Scientist: The target is the anaerobic benzoate catabolism transcriptional regulator from Lachnospiraceae, and this may be only one domain of it: MNKKREPYDRIAVGERIRHKRIQLGLSQDELAVRINRATKYCSDIERGMCGMSVETMLAIAKSLDMNLDYMMFGEISETEREWQQKDAMTLIHIIEKAPASQRNYAIRLLKLFIAATGNSPT
The starting nanobody, numbered straight along its chain: QVQLVESGGGLAQAGGSLRLSCAASGRTLSNDVVAWFRQPPGKEREFVAAGGGSGGGTYYADSVKGRFTISRDNAKNTVYLQMNSLKPEDTAVYYCAAVRALYSLRPSDFDYWGQGTQVTVSS

Predicted complex (target, then binder):
């Protein structure tokens, strides 16, 4: 029964996303529009029924003003993995300030970075 | 170059209907979030409705929910706003706006804008 080797706990992540969305008073329809996804996909994410692309992950974190570390891992002590996630949040902030002409390029770089750090073995 | 052009505005009586169109050139809207904003006389632009790309969700301001419907025809690269049960308070210049990814529904988060179409609703 061991559901190991997922890079993160989908059910726990989904519950944190749902809780924050409700706390902000947002419907699933509004979140879905903000992140440019189907409402059913957002519902499935919140229930832990599917994974997320990096783009969706970042869009949710930004839309809900969630700390990405908290969204993905909950309250955890500082670790090497937390170091990697802090760098990802720095990149998100840089992308937010970038001119619109550069954002697609920056998103592609962020995808590569997140994939590399999300698979760290430690 | 990217151009969004609104049409279908005009004069309507209270309780009537209008359908606005937002046609795009230079960019395919099928993967964009497209939103309608309006600017009433002497007021700031306010959010009306938004729809995501193919299979994406829709969202409406409380003041228009149940009366307005956003839709799209990707073959025509056009987004529509069906406005039913119009009220004098709906009088405004209506703008369409587009962006690939959105983090809020503020006007500053949209990359492309149309020039607007006037809607006037008489009592």
């Amino acid at each position: 029964m061991n559901k190991k080797r997922e890079p993160y706990d989908r059910i726990a992540v989904g519950e944190r996303i749902r809780h924050k969305r409700i706390q902000l008073g947002l419907s699933q329809d509004e979140l879905a529009v903000r992140i440019n996804r189907a409402t059913k996909y957002c519902s499935d994410i919140e229930r832990g029924m599917c994974g997320m692309s990096v783009e969706t992950m970042l869009a949710i974190a930004k839309s809900l003003d969630m700390n990405l570390d908290y969204m993905m891992f909950g309250e955890i002590s500082e670790t090497e993995r937390e170091w990697q996630q802090k760098d990802a949040m720095t990149l998100i902030h840089i992308i937010e300030k970038a001119p619109a002409s550069q954002r697609n390029y920056a998103i592609r770089l962020l995808k590569l970075f997140i994939a590399a750090t999300g698979n760290s073995p430690t | 170059q990217v151009q969004l052009v609104e049409s279908g505005g005009g004069l309507a009586q209270a309780g009537g209907s209008l359908r606005l169109s937002c046609a795009a050139s230079g960019r395919t809207l099928s993967n964009d979030v497209v939103a309608w904003f309006r600017q009433p006389p002497g007021k700031e632009r306010e959010f009306v409705a938004a729809g995501g790309g193919s299979g994406g969700g829709t969202y409406y301001a409380d003041s228009v929910k149940g009366r307005f419907t956003i839709s799209r025809d990707n073959a025509k690269n056009t987004v529509y706003l069906q406005m039913n049960s119009l009220k004098p308070e709906d009088t405004a210049v209506y703008y369409c706006a587009a962006v690939r990814a959105l983090y809020s529904l503020r006007p500053s988060d949209f990359d492309y804008w149309g020039q607007g179409t006037q809607v006037t609703v008489s009592s």

Colleague: Every structure and effect we discuss is computed by a structural model, so it is plausible but unmeasured.

Scientist: The first trial is L105K, in CDR3 of the binder. What does L105 touch, and what does lysine do there?

Colleague: In the parent, nothing we can name: the model doesn't settle on one placement for the starting binder. L105K underperforms in silico, so the start remains the parent. The lysine has no reliable contacts either. Trading a greasy side chain for a charged one may be the cost, but the contacts can't confirm it.

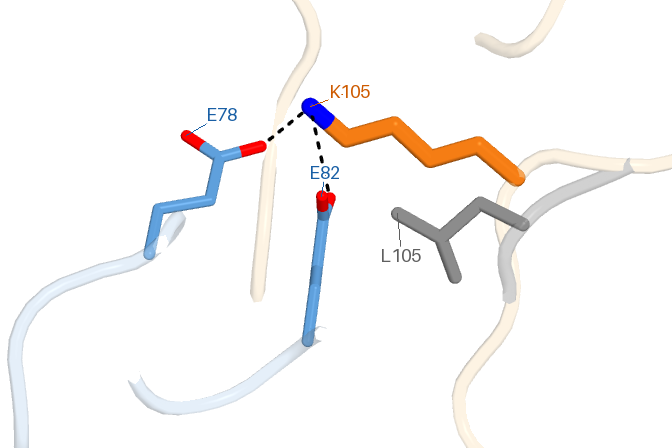
Close-up of L105K with the old side chain gray, the new one orange and the target's residues blue; the old binder is laid onto the new pose, and target E78 and E82 are drawn. Throughout, dashed lines are the polar contacts of just the one model drawn; the discussion ignores those that don't recur across predictions.

Scientist: Next is R100L/L102D, also in CDR3. One mutation removes a positive charge and the other adds a negative one. Does the pair help?

Colleague: Neither old residue has a dependable contact. The modelled interface deteriorates, and the parent stays. The new leucine and aspartate have no settled partners, so nothing here explains the result or tells us which mutation matters more.

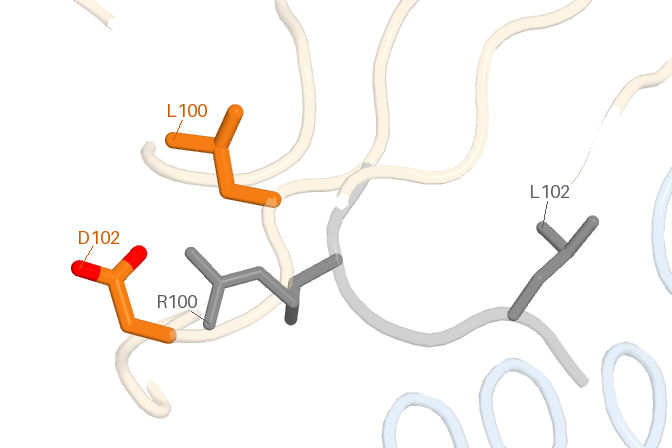
Close-up of R100L/L102D, with the old binder laid onto the new pose and no target residue close enough to be drawn.

Scientist: Now CDR2, with G55Y/T58I. That adds a large aromatic ring at one position and a greasy branched side chain at the other. What changes?

Colleague: G55 and T58 start without a firm contact, and the pair performs about level with the parent, which is kept. Y55 and I58 gain no clear partner. The extra bulk and greasiness have no visible payoff, and two opposing effects could be hidden in the tie.

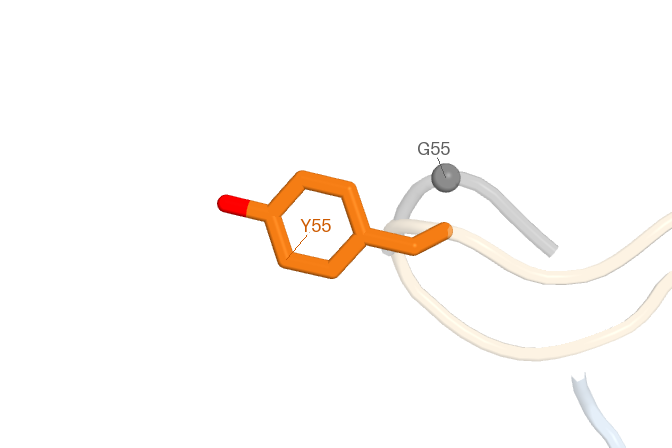
Close-up of G55Y/T58I, with no target residue close enough to be drawn.

Scientist: What about G52L, elsewhere in CDR2? Glycine has no side chain, so leucine is a big step up in size.

Colleague: G52 has no defined contact in the parent. With leucine the design underperforms in silico, and the parent is unchanged. L52 finds no reliable partner. One possibility is that a bulky side chain doesn't suit this spot.

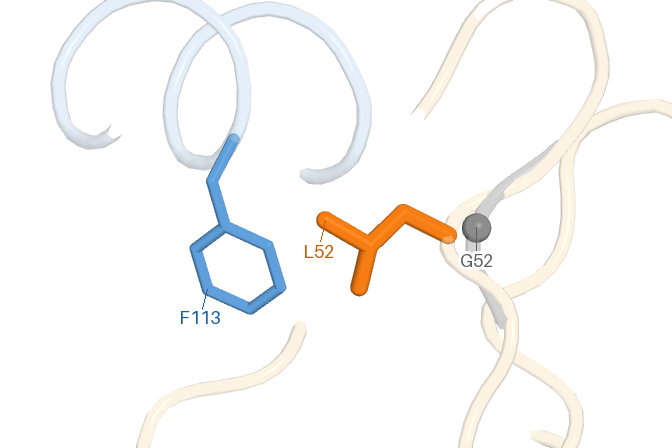
Close-up of G52L, with the old binder laid onto the new pose and target F113 drawn.

Scientist: Then Y103N, back in CDR3. It swaps a large aromatic side chain for a small polar one. Does the loop miss the tyrosine?

Colleague: Not noticeably. Y103 has no settled contact to lose at this stage, and the mutant performs about the same as the parent, which carries on. N103 gains nothing definite. With the binder's placement so uncertain, this says little about what a tyrosine could do in a well-defined interface.

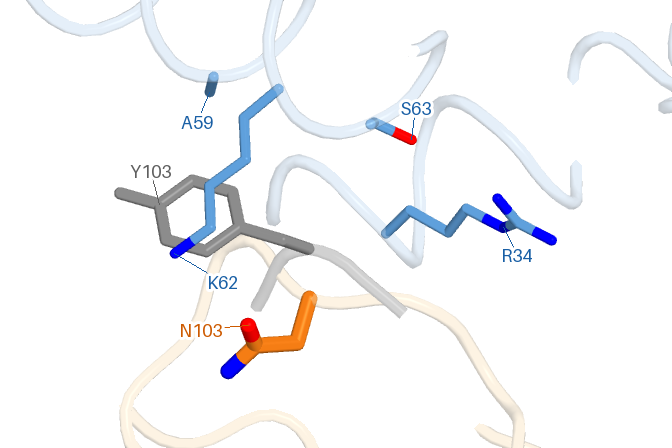
Close-up of Y103N, with target R34, A59, K62 and S63 drawn.

Scientist: L102D now comes alone, without R100L. Is the aspartate a problem by itself?

Colleague: L102 still has no contact we can rely on, and the single mutation underperforms in silico. The parent stays. D102 makes no clear contact, but this trial does show that aspartate is unfavorable here without any help from R100L. Replacing a greasy side chain with a charged one is a likely reason. The share due to R100L remains unknown.

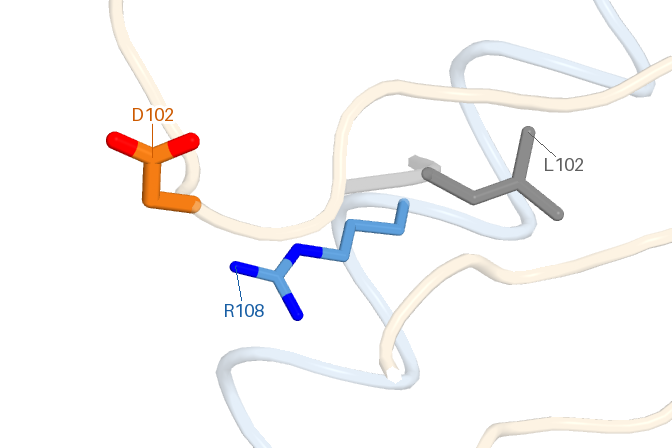
Close-up of L102D, with the old binder laid onto the new pose and target R108 drawn.

Scientist: G52V returns to CDR2. Valine is smaller than leucine, so is it tolerated at this position?

Colleague: G52 has no firm partner to begin with, and the modelled interface deteriorates with valine too. The parent is retained. V52 gains no dependable contact. Two greasy side chains of different size have now failed to help, which fits the idea that this position prefers to stay bare.

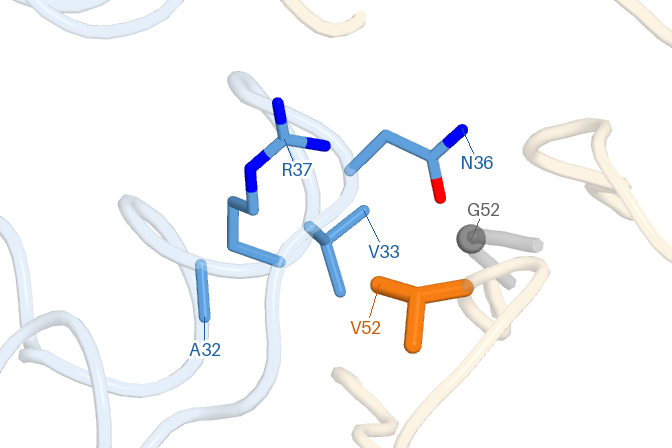
Close-up of G52V, with target A32, V33, N36 and R37 drawn.

Scientist: L102G strips the side chain away altogether. What happens when CDR3 has a glycine there?

Colleague: L102 has no defined contact beforehand. L102G outperforms the parent in silico and becomes the new parent. G102 now forms backbone-to-backbone hydrogen bonds with target R34 and S63. Probably, losing the side chain lets the two backbones come close. Aspartate is also smaller than leucine, but it still has a side chain and adds a charge.

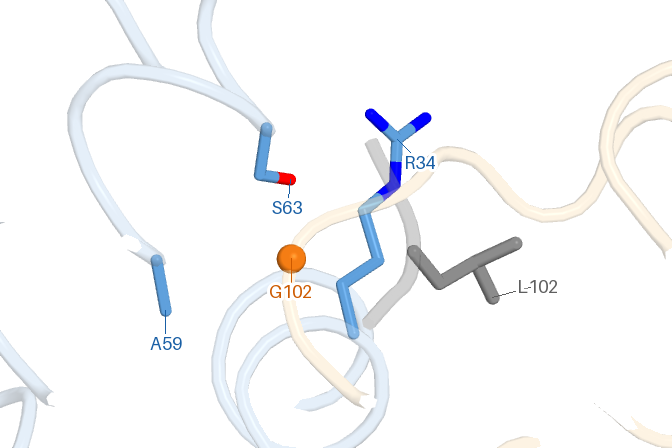
Close-up of L102G, with the old binder laid onto the new pose and target R34, A59 and S63 drawn.

Scientist: On that parent, take T58V/L105N, one mutation in CDR2 and one in CDR3. What do the old residues touch now?

Colleague: T58 lightly brushes target D29 and V33, while L105 lies against E30 and R34. The double mutant underperforms in silico, so the L102G design remains the parent. The placement becomes uncertain, and neither V58 nor N105 keeps a reliable contact. Asparagine is more polar and less able to fill a greasy contact, which may contribute, but the trial doesn't separate the two mutations.

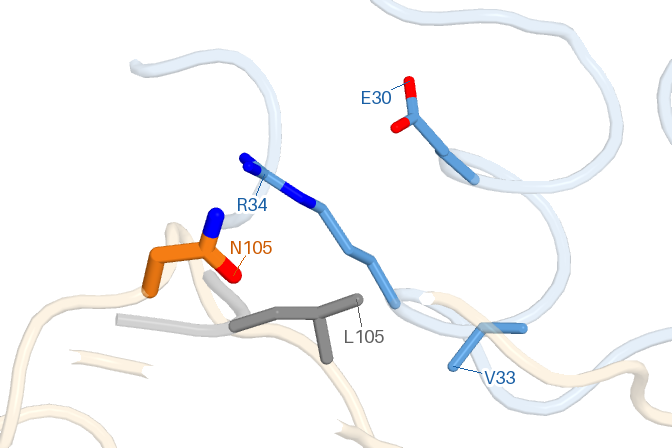
Close-up of L105N from the T58V/L105N trial, with target E30, V33 and R34 drawn.

Scientist: The next pair is V33A/Y59F. The first shortens a CDR1 side chain, and the second takes only the hydroxyl from a CDR2 tyrosine. How much do they matter?

Colleague: The binder's V33 sits against the target's own V33. Y59 packs against target D29, E30 and V33 and hydrogen-bonds to E30. The modelled interface deteriorates sharply, and the parent stays. A33 and F59 have no settled contacts. Phenylalanine can't replace the tyrosine's side-chain hydrogen bond, a likely part of the loss, though the smaller alanine may share the blame.

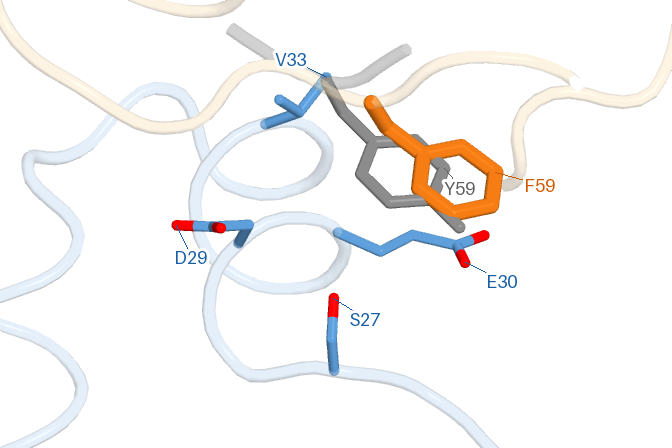
Close-up of Y59F from the V33A/Y59F trial, with target S27, D29, E30 and V33 drawn.

Scientist: T58I is now tried alone. Does isoleucine get more out of this edge of CDR2?

Colleague: T58 makes only light contact with target D29 and V33, and the mutant is on a par with the parent, which is kept. I58 grazes the same two residues. This position seems too marginal for the added greasiness to count for much.

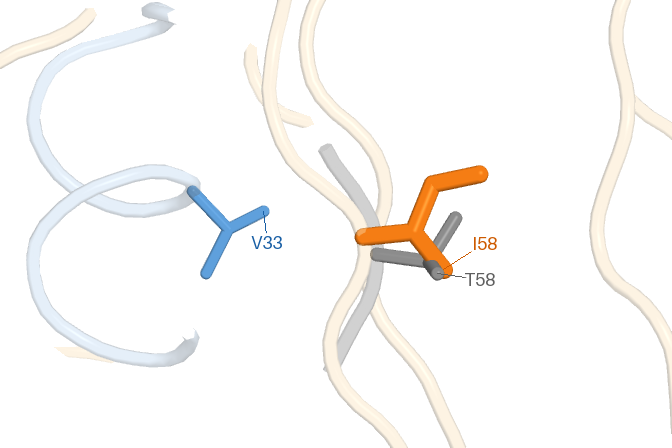
Close-up of T58I, with target V33 drawn.

Scientist: L105Y puts a larger aromatic side chain in CDR3. Could it cover more of the target than leucine does?

Colleague: L105 rests on target E30 and R34. The tyrosine version underperforms in silico, leaving the parent in place, and Y105 has no dependable contact. Its larger ring may fit poorly where leucine sits. That makes size a concern here, alongside polarity.

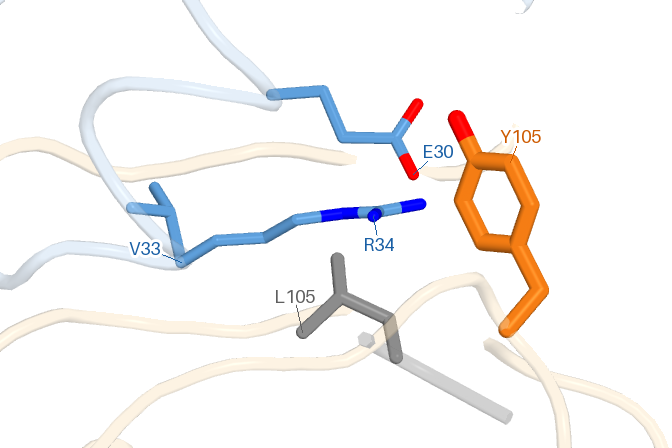
Close-up of L105Y, with the variant laid onto the earlier design's pose and target E30, V33 and R34 drawn.

Scientist: What of Y59I/L105I? Both positions would carry the same greasy, branched side chain.

Colleague: Y59 packs on target D29, E30 and V33 with a hydrogen bond to E30, and L105 packs on E30 and R34. Together the mutations make the design far worse in silico, so the parent is unchanged. Neither isoleucine holds a clear contact. I59 can't hydrogen-bond through its side chain, which may explain part of the drop; how much comes from L105I is unresolved.

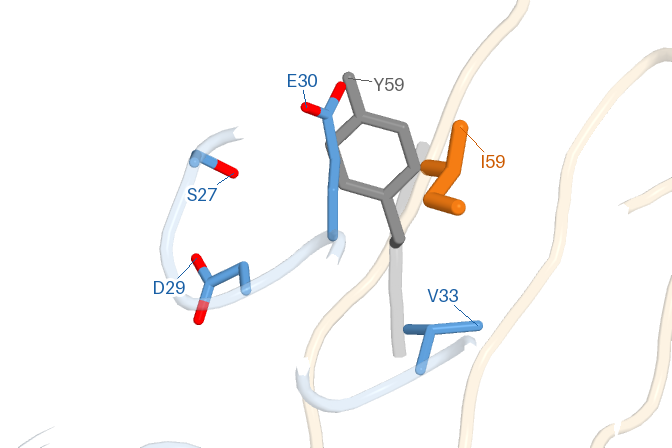
Close-up of Y59I from the Y59I/L105I trial, with target S27, D29, E30 and V33 drawn.

Scientist: G57A/Y59H keeps a ring at position 59 but makes it smaller and more polar, and adds a methyl group nearby in CDR2. What does that do?

Colleague: G57 only grazes target V33 and R37, while Y59 has the contacts just described. The double mutant outperforms the parent in silico and replaces it. A57 packs on A32 and V33; H59 keeps the hydrogen bond to E30 and its packing on E30 and V33. Elsewhere, the backbone of S54 gains a hydrogen bond to N36, and L105 shifts from E30 toward V33, but G55 loses a backbone bond with A38. Retaining a polar partner for E30 plausibly helps, though the gain belongs to the pair.

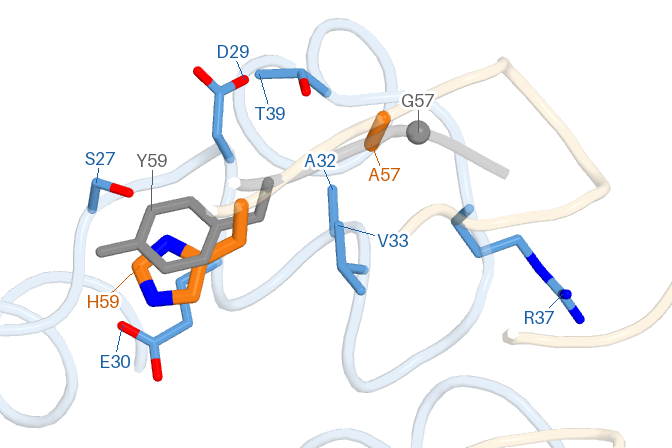
Close-up of G57A/Y59H, with target S27, D29, E30, A32, V33, R37 and T39 drawn.

Scientist: G51I/G55I fills two more CDR2 glycines with greasy bulk. Is there room?

Colleague: G51 slightly touches target V33, and G55 slightly touches A38. The modelled interface becomes far worse, and the G57A/Y59H design remains the parent. I55 does pack on A38, but I51 has no steady contact and S54 loses its backbone bond to N36. The added bulk may disturb the loop, so one new greasy contact isn't enough to compensate.

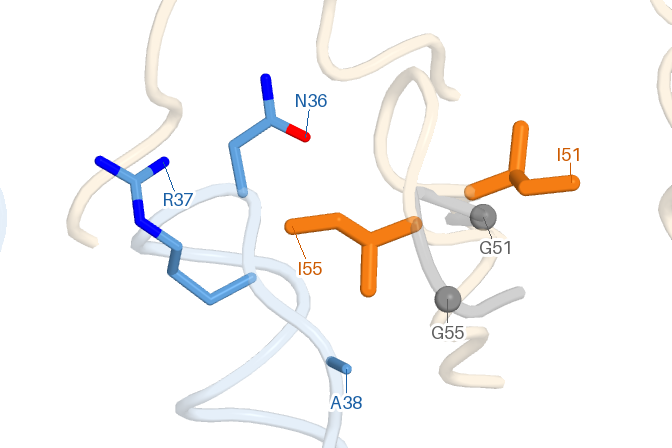
Close-up of G51I/G55I, with target N36, R37 and A38 drawn.

Scientist: A101I/S104T enlarges two small CDR3 side chains, on either side of G102 and Y103. Does this loop take the extra size?

Colleague: A101 and S104 each make slight contact with target R34. The pair outperforms the parent in silico and is carried forward. I101 packs on I35, T104 grazes R34, K62 and S63, and Y103 gains a backbone-to-backbone bond with R34. A57 no longer packs on V33. Greasy I101 against greasy I35 is a sensible match, but the two mutations aren't tested apart.

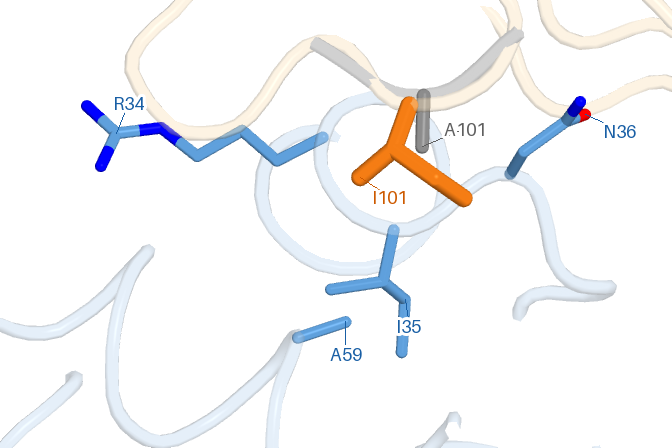
Close-up of A101I from the A101I/S104T trial, with target R34, I35, N36 and A59 drawn.

Scientist: And A50M/S54N, which enlarges two CDR2 side chains?

Colleague: A50 lightly touches target V33. S54 packs on N36 and hydrogen-bonds to it through its backbone. The double mutant is far worse in silico, and the parent stands. Neither M50 nor N54 has a settled contact. Extra size may crowd this part of the loop, but the trial can't say which mutation does the damage.

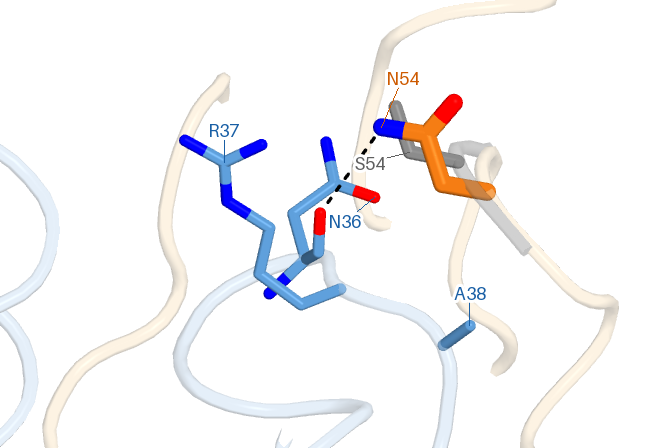
Close-up of S54N from the A50M/S54N trial, with target N36, R37 and A38 drawn.

Scientist: So which design finishes on top?

Colleague: The A101I/S104T design, which also carries L102G and G57A/Y59H. It far outperforms the start in silico, and its modelled placement is now confident.
The final sequence: QVQLVESGGGLAQAGGSLRLSCAASGRTLSNDVVAWFRQPPGKEREFVAAGGGSGGATHYADSVKGRFTISRDNAKNTVYLQMNSLKPEDTAVYYCAAVRIGYTLRPSDFDYWGQGTQVTVSS

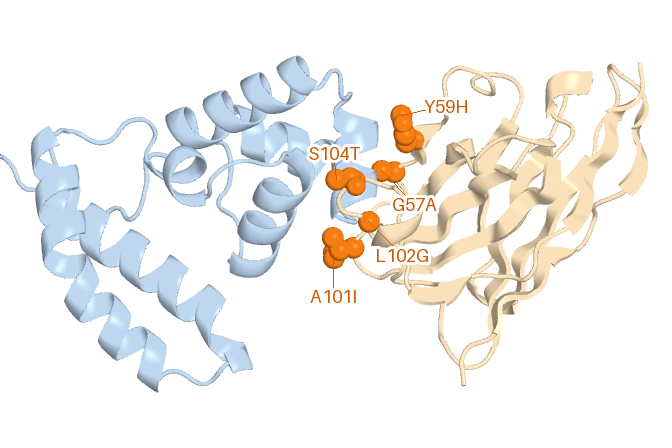
The whole final complex, with the target pale blue, the binder pale orange and the side chains that differ from the start shown as orange spheres.

Scientist: What does this target want from a binder?

Colleague: The predictions favor three linked contacts. First, CDR2 should offer E30 a side chain that can hydrogen-bond. Tyrosine and then histidine at position 59 do so, while the designs with phenylalanine or isoleucine there fare far worse, each alongside a second mutation.

Second, target N36 is held largely by the binder's backbone: N31, G53, S54 and R100 all bond to it that way. Small residues look safest in the nearby stretch of CDR2. Leucine or valine at G52 is unfavorable, and so are the pairs G51I/G55I and A50M/S54N. Bulk isn't always harmful, though, since G55Y/T58I is neutral on the start.

Third, CDR3 needs a bare glycine at 102 to bond with the backbone of R34, and greasy side chains around it. I101 meets I35, and L105 packs on V33 and R34. Lysine and tyrosine at 105 each underperform alone, and asparagine and isoleucine do so in pairs, so leucine is the one to keep. Y103 packs on A59 and K62 in the final model, yet Y103N is neutral on the start, so its value there remains open.

Scientist: And the smaller contributions?

Colleague: The binder's V33 packs on target V33 and N36, so a modest greasy side chain looks suitable, though V33A is only tested with Y59F. A57 adds a small contact with A32. Position 58 matters little: T58I is neutral. What the predictions advise against is charge at 102 or 105, and bulk at G52.